# A nanobody interface with a Caldilineaceae nucleotidyltransferase

The target is a nucleotidyltransferase family protein from a Caldilineaceae bacterium.

Target sequence: MTEKVELEPILQTIRNVQPELRERYHADIVGLFGSIVRGDQTASSDIDILVDLGQDAGLFDLVELSIFMEELLKRKVDAVPADSLRSELRETVMASIHPL

Starting nanobody, numbered sequentially along its chain: DVQLVESGGGSVQAGGSLRLSCAASGKNFRPIAMGWFRQAPGKEREGVAAGYFDDGSTYYADSVKGRFTVSLDNAENTVYLQMNSLKPEDTALYYCAADITVFDSSGNGMGRLYWGQGTQVTVSS

Structure prediction before any mutation:
């Protein structure tokens, strides 16, 4: 029996906390990408999230958001600011993103 | 594959100064922002100061403004924290954190958060 982490419960959990993320961290989660979206994740796979940081958000907010999300999801979270993506990887990520 | 190494912590008397440093090392990376967090026993972790490599902008917690100065060395991928007029309330474990873009062999980059192990600062009255 293959262990699998379902995408939809993760999405719902994130949707439920989006207002708090905006208030506390000045951030919106744009969507998920990577293995969780492709369906080839394992229980130990990191969760890649694309984050839109507001004008007032900085390193402090990114750090605290990442810690909050890891505690919430009980898995390692790679929070990637949308502005940090470069060149061809940006195009690939944006084309394959799963929105909330 | 990128490591952050803090140094410069120690013990000083109130009113003294310390300078922390944190260097990023590894392969095929570019720091975006580096900064300092601290956690005192029994307290929540708080941001202290941060700087951005592209435009040199800086942020400070209100409790340290005017006493602490963050600075960056682009050539050494290093952030410093000059701590002056230290108070017992500044006693904490100081962590470096960084938003760093790591590149693959094709030149594609993705930002990731990295943390240091922490360096202890103790300020006695």
């Amino acid at each position: 029996m293959t262990e699998k982490v379902e995408l939809e419960p993760i999405l719902q959990t994130i949707r439920n906390v989006q207002p708090e993320l905006r208030e506390r961290y000045h951030a919106d989660i744009v969507g998920l990408f990577g293995s969780i979206v492709r369906g080839d994740q394992t229980a130990s796979s990191d969760i890649d999230i694309l984050v839109d940081l507001g004008q007032d958000a900085g390193l402090f907010d990114l750090v605290e958001l990442s810690i909050f999300m890891e505690e919430l999801l009980k898995r390692k979270v790679d929070a990637v600011p949308a502005d940090s993506l470069r060149s061809e990887l940006r195009e690939t990520v944006m084309a394959s993103i799963h929105p909330l | 594959d990128v490591q952050l190494v803090e140094s410069g912590g120690g013990s000083v008397q109130a009113g003294g100064s310390l300078r922390l440093s944190c260097a990023a090392s590894g392969k095929n990376f570019r720091p975006i922002a580096m900064g300092w967090f601290r956690q005192a026993p029994g307290k929540e972790r708080e941001g202290v100061a941060a700087g951005y490599f592209d435009d040199g902008s800086t942020y400070y917690a209100d409790s340290v403004k005017g006493r602490f100065t963050v600075s960056l060395d682009n050539a050494e991928n290093t952030v410093y924290l000059q701590m002056n007029s230290l108070k017992p309330e500044d006693t904490a474990l100081y962590y470096c954190a960084a938003d760093i873009t790591v590149f693959d062999s094709s030149g594609n980059g993705m930002g990731r958060l990295y943390w240091g192990q922490g360096t202890q600062v103790t300020v006695s009255s």

However plausible, all structures and binding effects described here are computed, not measured.

## CDR1 and the CDR3 loop

The first variant makes the change Arg30Trp in the binder's CDR1, where the arginine has no lasting contact with the target. Carrying it, the modelled complex appears as stable as the starting one. Tryptophan finds no steady partner either, and the starting sequence remains the working design.

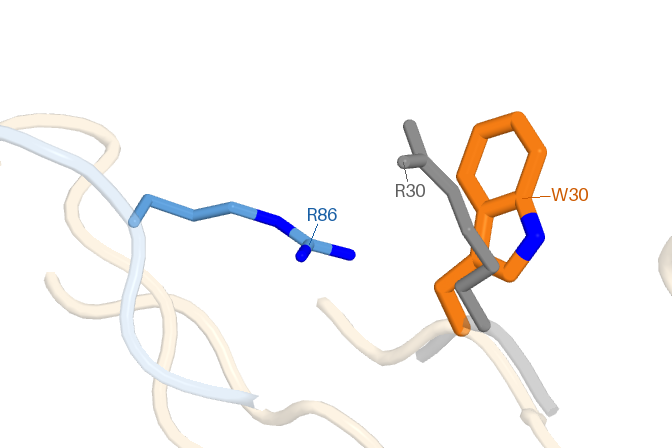
Arg30Trp near target Arg86, with the old side chain gray, the new one orange and target residues blue. The close-ups each come from a single predicted structure, whose polar contacts are dashed; the text goes by what most predictions agree on, which may be fewer bonds.

Asp99Asn, Gly107Leu and Gly109Asp follow in CDR3. Asp99 rests on target Leu62, Gly107 has no steady partner, and Gly109 skims target Ser84, Leu85, Arg86 and Leu89. This binder is predicted to be a comparable hit and is not kept. Asn99 retains the same contact, Leu107 grazes target Thr92 and Asp109 meets target Leu89, apparently for no net gain.

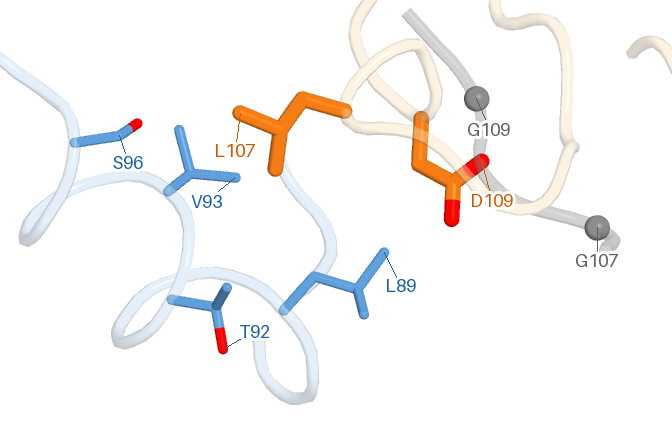
Gly109Asp and Gly107Leu with target Leu89, Thr92 and Val93.

The next variant combines Ile32Glu and Ala33Ser in CDR1 with Asn108Gly in CDR3. Ile32 makes no lasting contact, while Ala33 lies against target Leu59 and Asn108 against target Leu89. The combination is predicted to help binding and becomes the working design. Ser33 keeps its predecessor's contact, Glu32 has no steady partner yet, and Gly108 only brushes target residues 86–89. Glycine may let the loop settle more easily, but no single change can be credited.

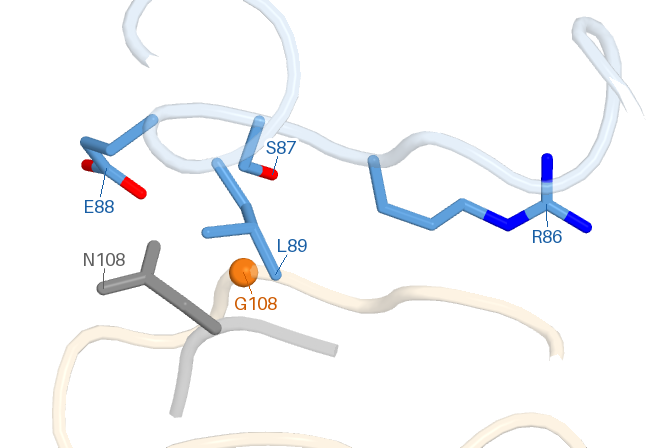
Asn108Gly beside target Arg86, Ser87, Glu88 and Leu89.

Tyr59Pro alters a CDR2 residue without steady contacts, while Arg112Ile replaces a CDR3 arginine salt-bridged to target Asp78. With both, the modelled complex appears far less stable, and the pair is dropped. No reliable binding arrangement emerges, so distortion by proline cannot be distinguished from an effect at binder position 112.

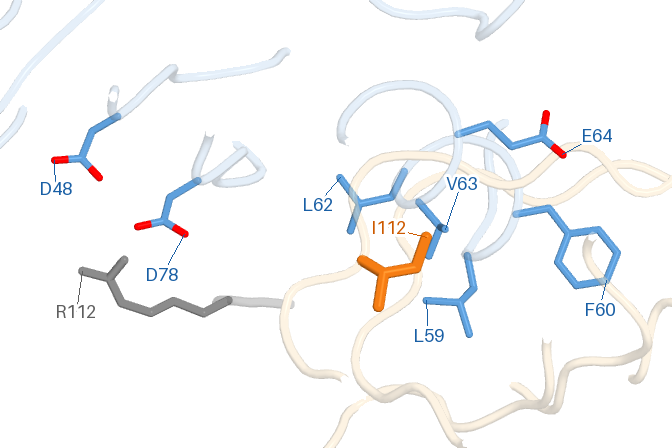
Arg112Ile, overlaid on the earlier design's pose, with target Asp48, Asp78 and Leu62.

## Around target Leu59 and Leu62

Asp99Glu lengthens the binder's acidic side chain against target Leu62. The result is a stronger predicted hit, and the change is carried forward. The contact partner stays the same, leaving the gain unexplained, though the extra methylene may suit a hydrophobic neighbour.

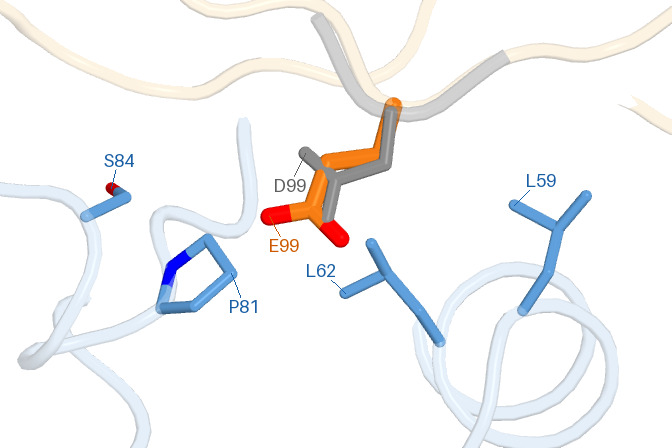
Asp99Glu with target Leu59, Leu62, Pro81 and Ser84.

Ser33Met enlarges a CDR1 residue that sits on target Leu59. It is predicted to hurt binding and is discarded. Methionine reaches target Gly58 as well as Leu59, but the hydrogen bond from binder Tyr52 to the target Leu59 backbone disappears. The added bulk probably disturbs a close fit.

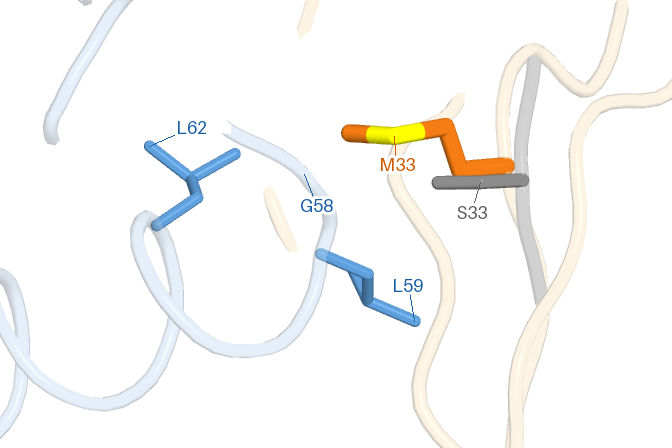
Ser33Met beside target Gly58, Leu59 and Leu62.

Tyr52Lys in CDR2 is tested with Gly109Arg and Gly111Glu in CDR3. Besides the tyrosine's hydrogen bond, the working design has backbone hydrogen bonds from Gly109 to target Arg86 and from Gly111 to target Ser84. This modelled complex appears far less stable, and the changes are set aside. All three bonds vanish: Lys52 has no steady partner, Glu111 merely rests on target Ser84, and Arg109 brings positive charge against target Arg86. Binder Glu99 also takes over from Ser33 in touching target Leu59. Both lost bonds and repulsion could contribute.

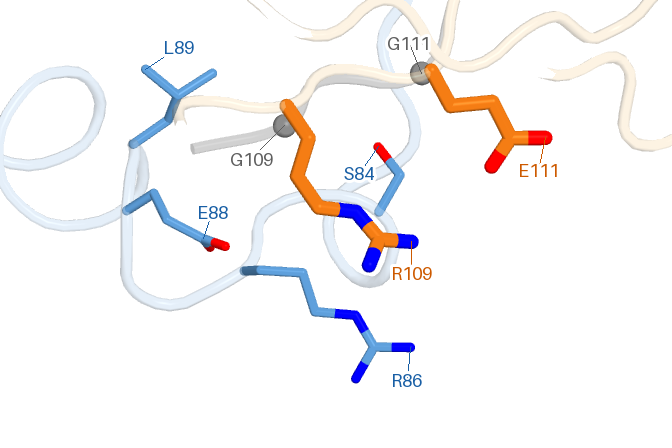
Gly109Arg and Gly111Glu with target Ser84, Arg86 and Leu89.

Tyr59Asn and Glu99Leu come next. Binder Tyr59 now grazes target Phe60, and Glu99 lies on target Leu62. The binder is predicted to be a stronger hit and becomes the working design. Asn59 remains peripheral, whereas Leu99 contacts both target Leu62 and Pro81, and binder Leu113 gains contact with target Leu62. Replacing a charge with hydrocarbon in this nonpolar patch is the likelier explanation, although the changes are not separated.

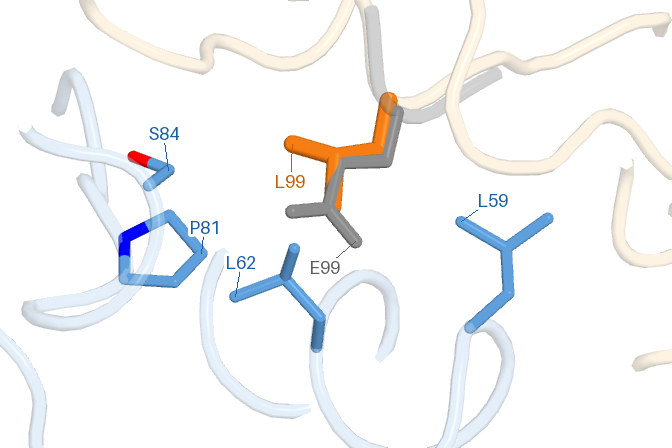
Glu99Leu with target Leu59, Leu62 and Pro81.

Ser33Ile places a branched side chain where serine meets target Leu59. It is predicted to hurt binding severely, so serine stays. Isoleucine keeps that contact, but binder Ala50 loses target Phe60. As with methionine, a larger residue seems to displace its neighbours.

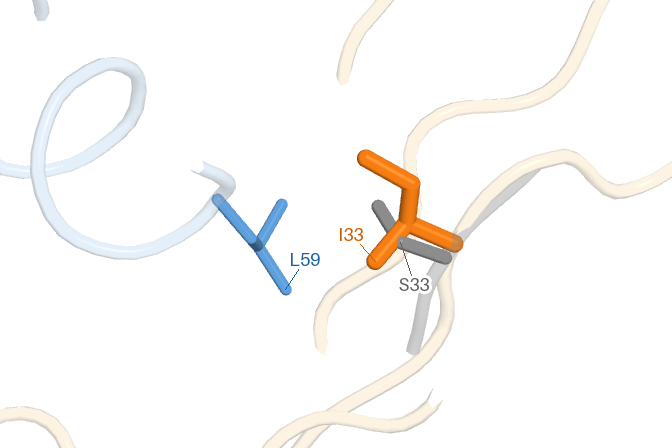
Ser33Ile against target Leu59.

Another variant joins Tyr52His, Leu99Lys and Gly108Asn. Tyr52 both touches and hydrogen-bonds to target Leu59, Leu99 spans target Leu62 and Pro81, and Gly108 skims target Arg86, Ser87 and Leu89. Carrying all three, the modelled complex appears far less stable, and none is retained. His52 has no steady contact, Lys99 keeps only target Leu62, binder Leu113 loses that residue, and Asn108 touches lightly. The loss of the tyrosine and a charge in the nonpolar patch are both plausible causes.

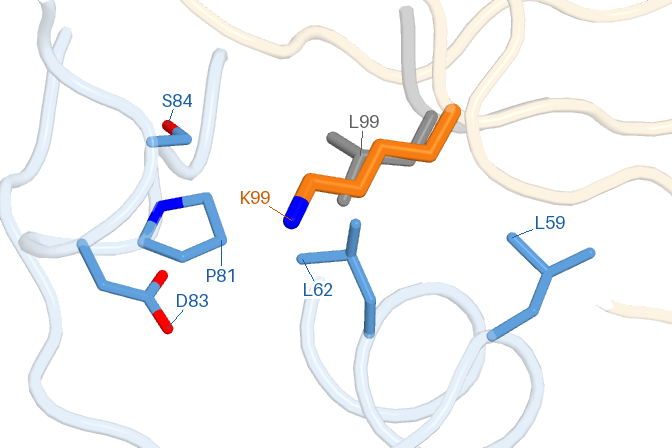
Leu99Lys with target Leu62, Pro81 and Asp83.

## CDR3 against the target's strands and loop

Gly111Leu and Arg112Lys alter adjacent binder residues. Gly111 hydrogen-bonds to target Ser84, and Arg112 now forms salt bridges with target Asp48 and Asp78. The variant is a far weaker predicted hit and is dropped. Leu111 lies on target Pro81, which binder Leu99 exchanges for target Leu59, and Lys112 finds no steady partner. Gly109 loses its bond to target Arg86 and binder Met110 loses target Leu85, suggesting that the new bulk at 111 shifts the loop.

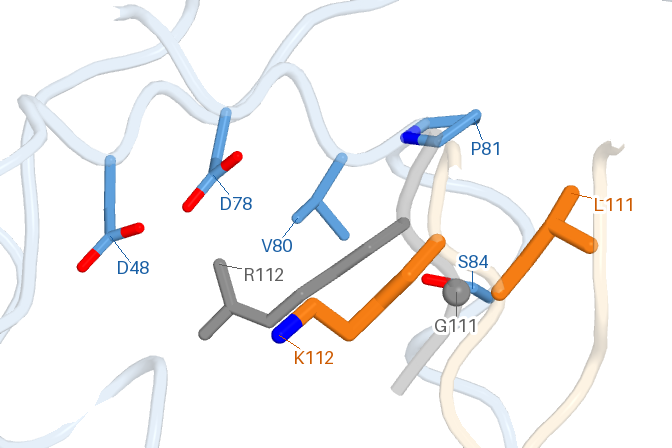
Gly111Leu and Arg112Lys with target Asp48, Asp78, Pro81 and Ser84.

Gly107Asn changes a residue that brushes target Arg86 and Ser87, and Arg112Leu replaces the arginine bridging both target aspartates. Together they are predicted neither to help nor to hurt binding, and the working design stands. Asn107 makes a backbone hydrogen bond to target Ser87, while Leu112 rests against target Asp78. The salt bridges thus seem dispensable, unless the new bond compensates, so their loss alone may not explain the earlier setbacks.

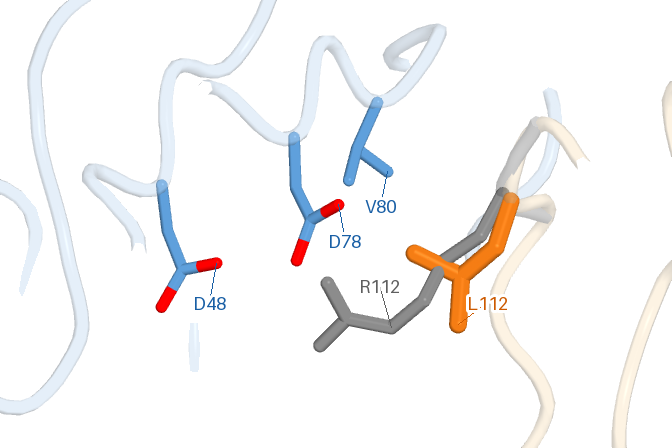
Arg112Leu with target Asp48, Asp78 and Val80.

Gly108Met adds a side chain where the binder only grazes target Arg86, Ser87 and Leu89. The modelled complex appears less stable, so glycine is kept. Methionine contacts target Glu88 and Leu89, but target Arg86 loses both its backbone bond with Gly109 and a salt bridge that binder Glu32 makes in the working design. The new packing apparently does not repay these losses.

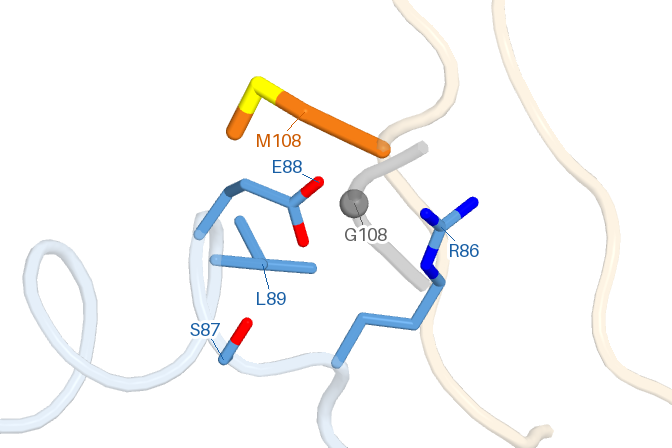
Gly108Met with target Arg86, Glu88 and Leu89.

## The helical face and adjoining loop

Met34Tyr alters a CDR1 residue that hardly reaches target Leu59, and Leu99Val shortens the side chain spanning target Leu62 and Pro81. This binder is a weaker predicted hit and is not adopted. Tyr34 stays marginal, Val99 only brushes target Leu59 and Leu62, and binder Leu113 loses target Leu62. Valine is probably too short, though the tyrosine may also contribute.

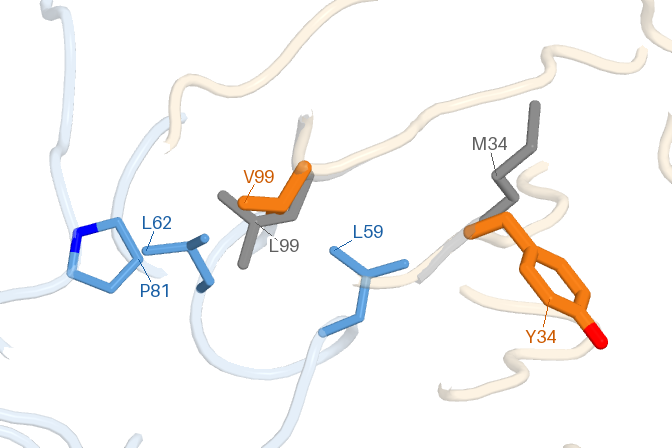
Leu99Val and Met34Tyr with target Leu59, Leu62 and Pro81.

Ser33Met returns, paired with Leu113Phe in CDR3. Ser33 touches target Leu59, and Leu113 covers target Leu62 and Val63. The pair is predicted to hurt binding greatly and is rejected. Met33 and Phe113 both contact target Leu59, and Phe113 keeps target Val63, but neither it nor binder Leu99 holds target Leu62. Methionine alone is already unfavourable, and the aromatic ring may add crowding.

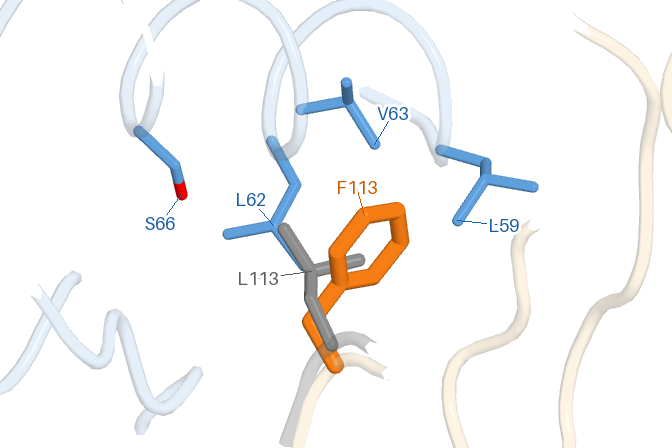
Leu113Phe with target Leu59, Leu62 and Val63.

Gly109Pro and Arg112His change the binder residues that bond to the target Arg86 backbone and to the two target aspartates, respectively. The modelled complex appears far less stable, and the working design is unchanged. Pro109 touches target Arg86 and Leu89 without the backbone bond, and binder Glu32 loses its salt bridge. His112 still hydrogen-bonds to target Asp78. Proline, which is rigid and lacks an amide hydrogen, is the likelier cause, though it is not tested alone.

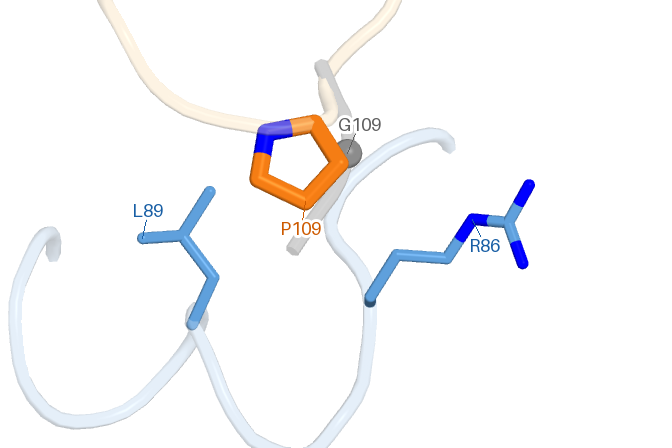
Gly109Pro with target Arg86 and Leu89.

## What the target asks of a binder

The best design carries Ile32Glu, Ala33Ser, Tyr59Asn, Asp99Leu and Asn108Gly. It is predicted to bind far better than the start, with a confidently modelled interface.

Final sequence: DVQLVESGGGSVQAGGSLRLSCAASGKNFRPESMGWFRQAPGKEREGVAAGYFDDGSTNYADSVKGRFTVSLDNAENTVYLQMNSLKPEDTALYYCAALITVFDSSGGGMGRLYWGQGTQVTVSS

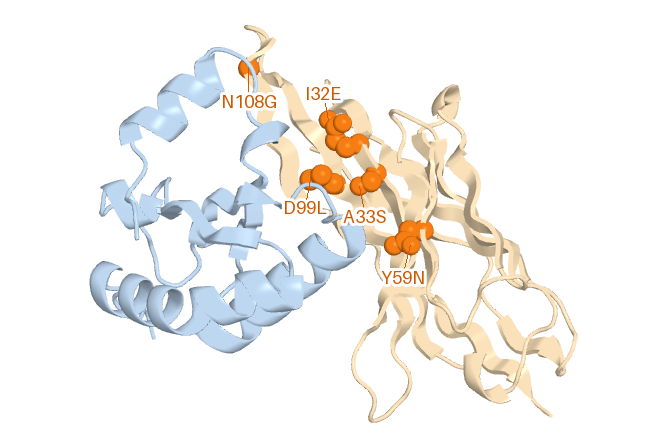
The final complex, with the target pale blue, the binder pale orange and side chains that differ from the start as orange spheres.

The predictions favor close hydrophobic coverage of the target's helical face at Leu59, Phe60, Leu62, Val63 and Ile67. Binder Phe37, Ala50, Leu113 and Trp115 provide this, with leucine at 99 reaching across to target Pro81. Position 33 does best small, and Tyr52 supplies a hydrogen bond to the target Leu59 backbone.

In CDR3, binder Met110 lies against target Phe33, Val80, Leu85 and Leu89. The models favor glycines around it at 108, 109 and 111, the latter two bonding to target Arg86 and Ser84, although a variant containing Asp109 is tolerated. Binder Glu32 complements target Arg86, and Arg112 pairs with target Asp48 and Asp78 but may be replaceable.

The predictions argue most directly against bulk at binder positions 33 and 108. Less directly, because these changes come in combinations, they disfavor replacing Tyr52, lysine or valine at 99, arginine or proline at 109, large side chains at 111, phenylalanine at 113 and proline at 59.